The target was a Golgi resident protein GCP60-like sequence from Entelegynae spiders, possibly a single domain of the full protein. Its binding site combined helices and adjoining loops, with hydrophobic side chains lying among charged ones. The binder was a 115-residue nanobody (VHH).

Target sequence: MAATVNGVVDSEENCSKNDICDTESVTCNSLNSSISCNGLGDEFSVSWGFNINELFALATTFLKEKEGKAFHISYKDKLSLVAFTQQVLHGKYVEEKAPPLGYLDVIGRDRRQAWQALGDMSEKDAKKGFINLLNSICPLFRPFVLAHKCHLEELERKRKEEEEMKRLEEEEERRMLLEEEKLKLEEEEKQRLEKERQKQSHQ

Starting nanobody: QVQLQESGGGLVQAGGSLRLSCAVSGITISNYFLYWYRQAPGKQRELVAIIKLDGSTLYADSAKGRFTISRDNTKNTVYLQMDNLKPEDTAVYYCNADDGLSEYWGQGTQVTVSS

A model of the two together, with the target as the first chain:
Amino acid sequence: MAATVNGVVDSEENCSKNDICDTESVTCNSLNSSISCNGLGDEFSVSWGFNINELFALATTFLKEKEGKAFHISYKDKLSLVAFTQQVLHGKYVEEKAPPLGYLDVIGRDRRQAWQALGDMSEKDAKKGFINLLNSICPLFRPFVLAHKCHLEELERKRKEEEEMKRLEEEEERRMLLEEEKLKLEEEEKQRLEKERQKQSHQ
Amino acid sequence: QVQLQESGGGLVQAGGSLRLSCAVSGITISNYFLYWYRQAPGKQRELVAIIKLDGSTLYADSAKGRFTISRDNTKNTVYLQMDNLKPEDTAVYYCNADDGLSEYWGQGTQVTVSS
């Protein structure tokens, strides 16, 4: 990487008839998506099932992973996505934090202008801007988030099933050891009684 | 995965010509700004030519009038026609694609111009 721009720069998206567009329609029956949302207070937590920080991370992952595969992004929208990321990472435009401009660096100048245009936008609002823009330009983003949530819930369900299975196996093992001990004690008692009976017969 | 593969370099006498090609896979070049850069031993990498999204071109002063950047969107290939080559054009030439979000580099091709 020649520039010090954030991780969003190393991905590109081209929304067309890609694998992701064709396979995203699978829905997952999950537990209540909002059951743990008490006290979060974040509009994304209710509608998306993740708080803004989690959703922003998913959004950047989606953009990076679907580079050239899921959807087309106009140059203007690409500049906006990068600008939001710069605002999140560095806040308001500051020249010493911007990647240096090379000779005839048309894209670099456009990036600086887009970042400058965000002004004093807060980190929270920049994350919202990124998420909302990505959602508006690619309808596959919401299914991507849903699939991720369903995957996490499925992993948790399997983990709980494995724990229960292990617990039942440990109970059965304990029960068998107790039964084995009981039979051993019964055999010892039987031998003791037989030995005592033999003594009485010799008299 | 995205790959840019340069070819067409080599040894040429001063005053001669070379045509560099950059075959691109994994992305559609019509959506990208396309660049040629070069780097001579011991020097910083420098811009040679740009073809913008709208097809317009820009050239470094050292390349104007001698070099021509072009593209063939059907072959997904970028070209650099280099005419009237000079010993100071000796360098490794790199193609680059950048859409404002993602940037990709080729591995480079050596051009050597003998006097």

Residues were numbered sequentially along each chain, not by an antibody scheme. All structures were predicted, and every effect on binding was computed from them rather than measured. Each step applied one or more mutations to the parent, the best design up to that point.

With G100Y in CDR3, the nanobody's affinity for the target was predicted to fall sharply. The parent's Gly100 made a backbone hydrogen bond to target Arg111, whereas the variant could not be placed reliably on the target. Replacing glycine with tyrosine adds bulk and restricts the backbone, which this parent may not have accommodated. The mutation was not kept.

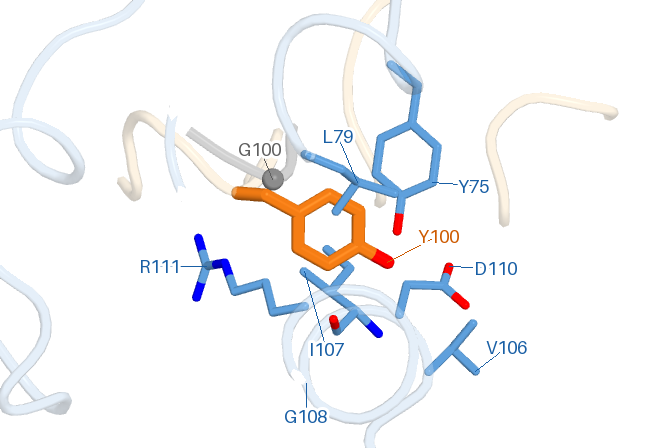
G100Y laid onto the parent's pose near target Tyr75, Ile107, Asp110 and Arg111, with the old side chain in gray, the new one in orange and target residues in blue. The close-ups each come from a single predicted structure, whose polar contacts are dashed; the discussion ignores those that don't recur across predictions.

Scoring Y104F, also in CDR3, suggested better binding. The binder's Tyr104 had only grazed target Glu67, while Phe104 packed against both Glu67 and Gly68. Elsewhere, binder Ser102 gained contact with target Glu67, and binder Phe33 with target Val106. Removing the hydroxyl may have let the ring settle closer to this target loop. The variant became the parent.

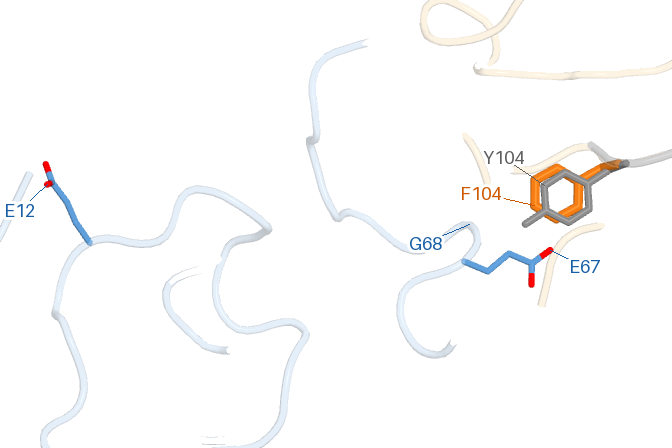
Y104F beside target Glu67 and Gly68.

Our model estimated that Y32S in CDR1 greatly diminished binding. Binder Tyr32 made only marginal contact with target Gly68, yet the serine variant had no dependable binding position. So light a contact did not explain the loss, although the ring may have supported the nanobody's own loops. Tyr32 was retained.

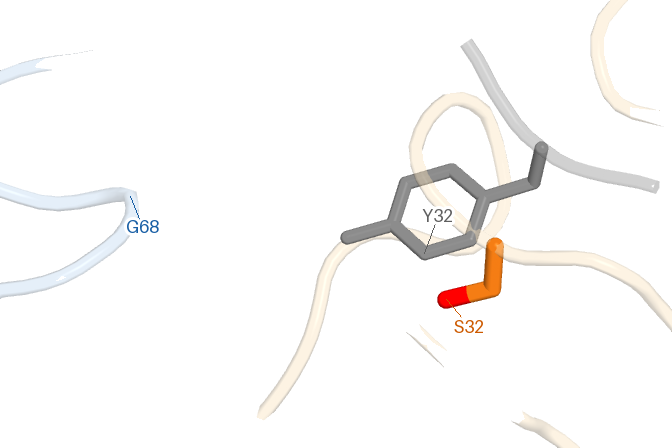
Y32S near target Gly68.

For D99Q in CDR3, predicted binding went down steeply. Binder Asp99 lay against target Lys78 and formed a salt bridge with it, and with glutamine the modelled complex became uncertain. Glutamine can form hydrogen bonds but is longer and uncharged, so loss of the charge pair was a plausible cause. The parent was unchanged.

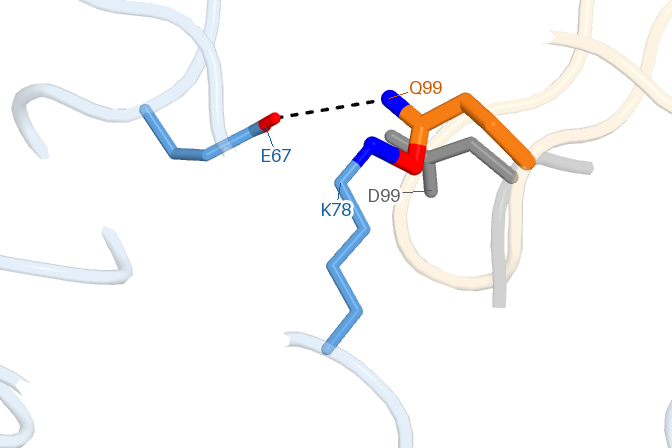
D99Q with target Glu67 and Lys78.

When the binder carried D98L, at the neighbouring CDR3 position, its computed affinity dropped heavily. Binder Asp98 packed against target Ile107 in the parent, and in the starting model it had also formed a salt bridge with target Arg111. Leucine might seem a good partner for isoleucine, but the variant gave no credible complex. A small, negative side chain probably suited this spot near an arginine better, and the aspartate stayed.

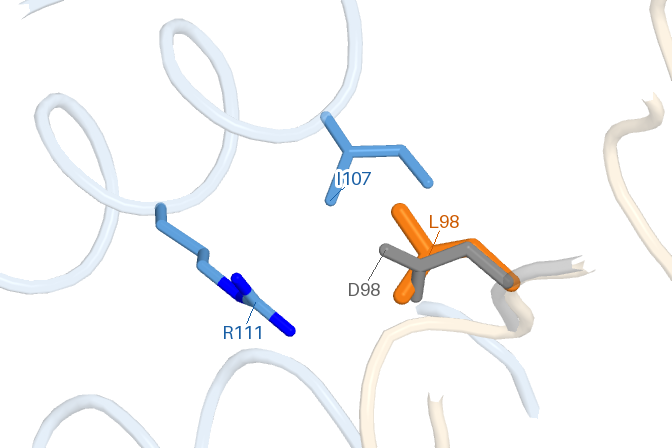
D98L laid onto the parent's pose beside target Ile107 and Arg111.

Scoring I27F in CDR1 together with D98L suggested much poorer binding. In the parent, binder Ile27 rested on target Gly68 and binder Asp98 on target Ile107, but the double mutant could not be positioned with confidence. D98L alone had done comparable damage, so the step showed only that Phe27 did not rescue it. Neither mutation was carried forward.

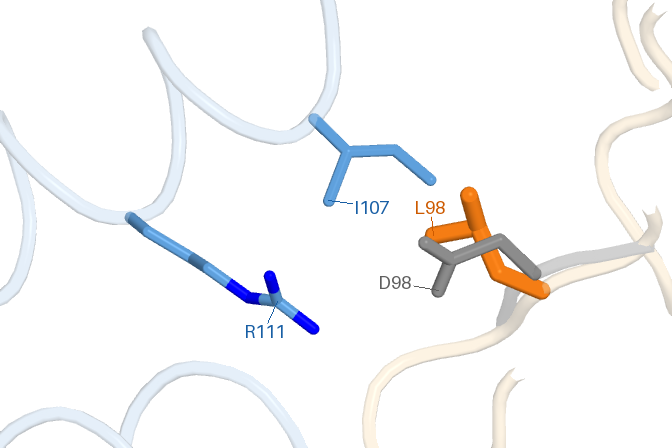
D98L from the double mutant, laid onto the parent's pose near target Ile107 and Arg111.

The model estimated that D99A weakened binding severely. Alanine removed the carboxylate with which binder Asp99 paired with target Lys78, and no reliable complex emerged. A small neutral residue had now fared as poorly as a longer polar one, which pointed to the missing charge more than to crowding. The mutation was discarded.

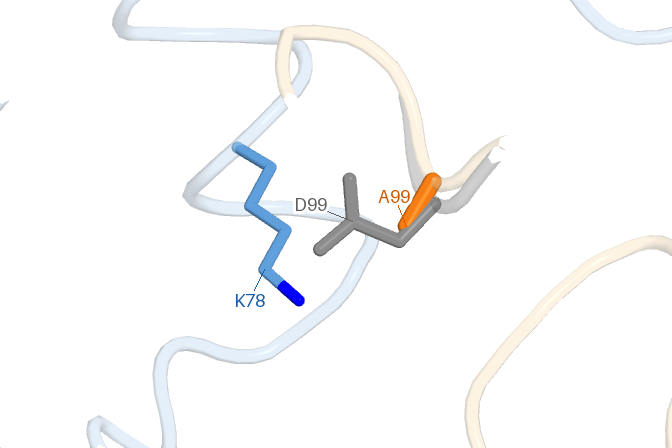
D99A laid onto the parent's pose opposite target Lys78.

With Y35L at the end of CDR1, predicted binding went up. Binder Tyr35 had packed against target Ile107, which Leu35 only brushed, and binder Phe33 lost its contact with target Val106. These thinner contacts did not account for the gain, though a smaller side chain may have eased the fit of nearby binder loops. The new parent carried Y104F and Y35L.

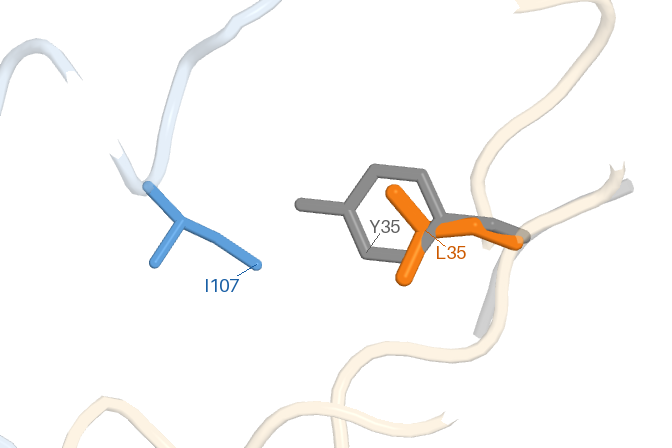
Y35L next to target Ile107.

When L58E in CDR2 was combined with G100Y, affinity was predicted to rise. Binder Leu58 had lightly touched target Leu104 and Val106, whereas Glu58 packed against Leu104. Binder Tyr100 kept the backbone hydrogen bond that glycine had made to target Arg111. It also packed against target Tyr75, Leu79, Ile107 and Asp110, and formed a hydrogen bond to Asp110. Tyrosine suited this mixed surface chemically, offering a ring to its hydrophobic side chains and a hydroxyl to its acid. Elsewhere, binder Asn31 gained a backbone hydrogen bond to target Tyr75, binder Phe33 traded Tyr75 for target Val106, and binder Leu35 closed onto target Ile107.

Both mutations passed into the parent, and the gain could not be assigned to either alone. G100Y had been strongly unfavorable in the starting design, so its effect apparently depended on one or more of Y104F, Y35L and L58E.

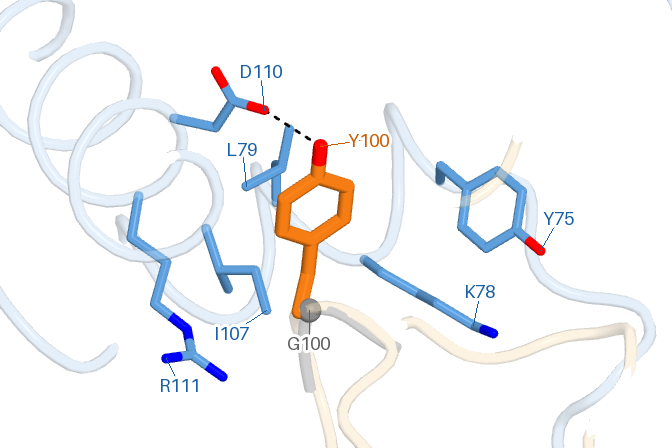
G100Y among target Tyr75, Lys78, Leu79, Ile107, Asp110 and Arg111.

Scoring L53K in CDR2 together with Y100H pointed to far weaker binding. Binder Leu53 had packed against target Tyr75, while Lys53 brought a positive charge close to target Lys78. Binder His100 still lay against target Tyr75, Leu79 and Ile107 and formed hydrogen bonds to Tyr75 and Arg111, but it no longer engaged Asp110. Binder Asn31 lost its bond to target Tyr75, and binder Phe33 left target Val106. New contacts from binder Ile50 to target Ile107, and from binder Leu101 to target Leu81, evidently did not compensate. Charge repulsion and the loss of Asp110 could each have contributed, and both mutations were dropped.

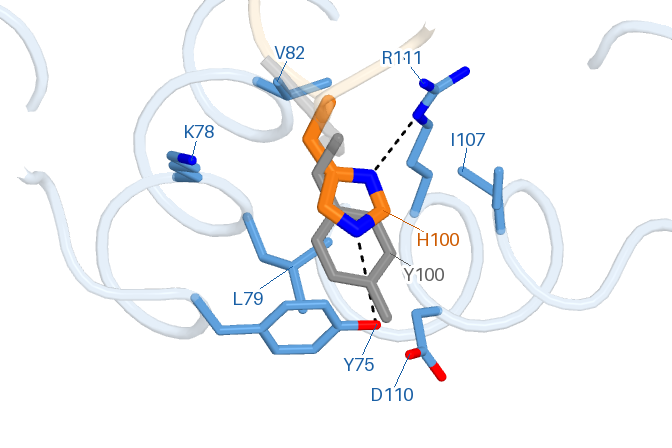
Y100H surrounded by target Tyr75, Leu79, Ile107, Asp110 and Arg111.

Our model estimated that Y100N alone cut binding substantially. Binder Asn100 packed against target Tyr75, Ile107 and Arg111, and added a hydrogen bond to Arg111 beside the backbone one, but it gave up tyrosine's contacts with Leu79 and Asp110. Binder Phe33 and Phe104 gained contact with target Tyr75 and Gly68, respectively. However, binder Asn31 and Asp61 lost their backbone hydrogen bonds to target Tyr75 and Tyr103, and binder Leu35 drew away from target Ile107. Like histidine, asparagine was probably too short to reach Asp110 from this position. Tyr100 remained in the parent.

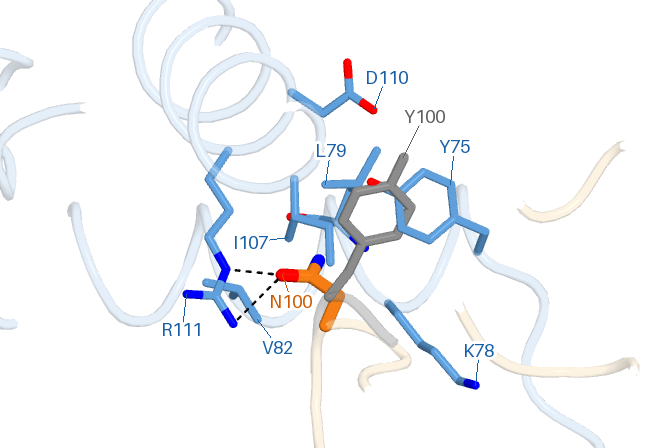
Y100N with target Tyr75, Leu79, Ile107, Asp110 and Arg111.

For D99R, computed binding fell markedly. The mutation put a long, positive side chain where binder Asp99 had formed its salt bridge with target Lys78, and the variant found no convincing position on the target. Repulsion may have added to the effect, but the glutamine and alanine variants suggested that losing the aspartate was enough. The parent was kept.

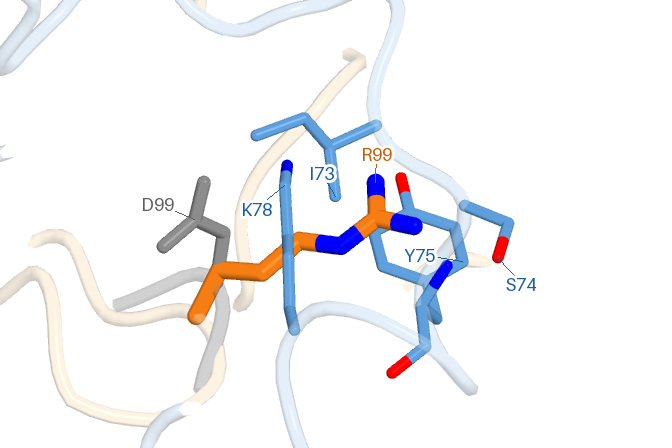
D99R laid onto the parent's pose near target Ile73, Ser74, Tyr75 and Lys78.

With D98F in the binder, affinity was expected to decline sharply. In this parent, binder Asp98 both packed against target Ile107 and formed a salt bridge with target Arg111. The phenylalanine variant, like the leucine one, yielded no trustworthy complex. Both replacements were larger and uncharged, so either added bulk or lost charge could have been responsible. Asp98 was again retained.

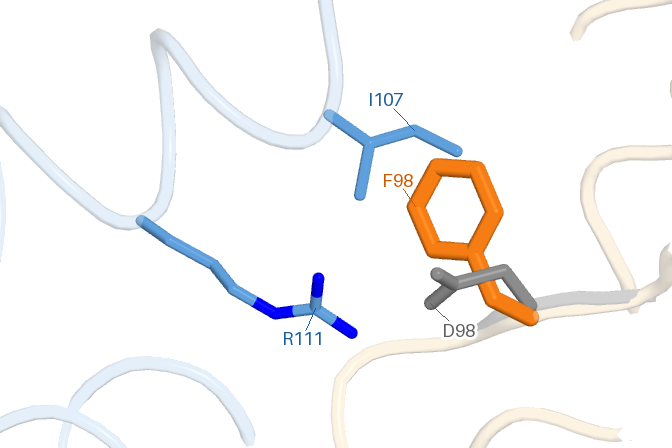
D98F laid onto the parent's pose beside target Ile107 and Arg111.

Scoring G26N in CDR1 suggested essentially unchanged binding. Binder residue 26 only skimmed target Gly68, whether it was glycine or asparagine. At the rim of the interface, the added amide apparently found neither a partner nor an obstacle. The mutation was not adopted.

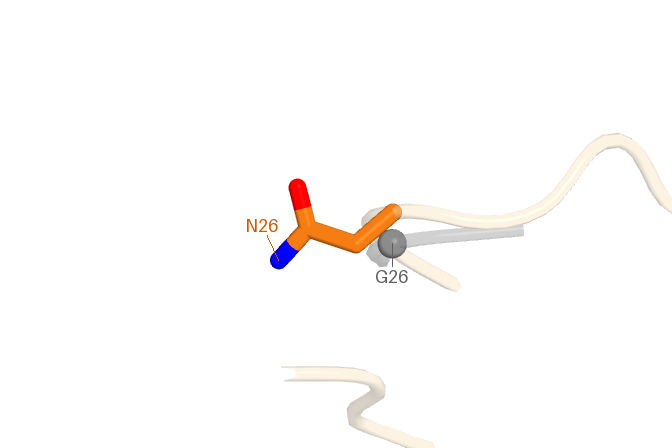
G26N, with no target residue close enough to be drawn.

The model estimated that Y59R in CDR2 left binding about the same. Binder Tyr59 had faint contact with target Tyr103 and Leu104, and Arg59 with Leu104 alone. The position probably contributed too little for this change in chemistry to matter, and the parent stood.

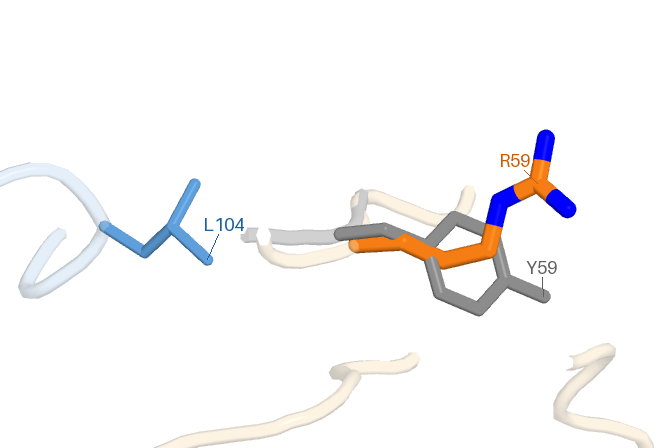
Y59R near target Leu104.

The best design overall carried Y35L, L58E, G100Y and Y104F. It was predicted to bind far better than the starting nanobody, and its interface was modelled with confidence.

Final nanobody: QVQLQESGGGLVQAGGSLRLSCAVSGITISNYFLLWYRQAPGKQRELVAIIKLDGSTEYADSAKGRFTISRDNTKNTVYLQMDNLKPEDTAVYYCNADDYLSEFWGQGTQVTVSS

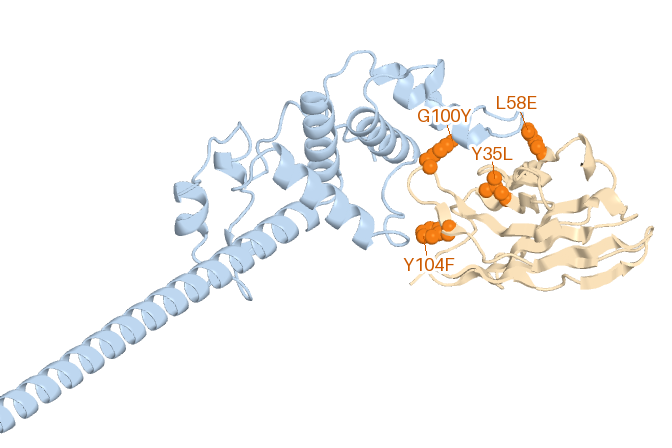
The whole final complex, with the target in pale blue, the binder in pale orange and the side chains that differ from the start as orange spheres.

Taken together, the predictions favored a binder whose CDR3 matched the target's charges while covering the hydrophobic surface between them. Binder positions 98 and 99 called for aspartates, facing target Arg111 and Lys78, respectively. Position 100 favored tyrosine, which spanned target Tyr75, Leu79 and Ile107 and reached Asp110, though this held only once other mutations were present. Phenylalanine was preferred to tyrosine at binder position 104, against target Glu67, and leucine to tyrosine at position 35, beside target Ile107. Supporting contacts came from binder Leu101 on target Leu63, Lys78 and Val82, binder Phe33 on target Val106 and Ile107, and binder Leu47 and Glu58 on target Leu104, although none was tested by a single mutation.

The predictions argued against bulky hydrophobic residues at binder position 98, neutral or positive ones at 99, serine at 32, and shorter polar replacements for Tyr100. A positive charge at binder position 53, near target Lys78, was also suspect, but was tested only alongside another mutation. Binder positions 26 and 59 tolerated the substitutions tried without any clear predicted benefit.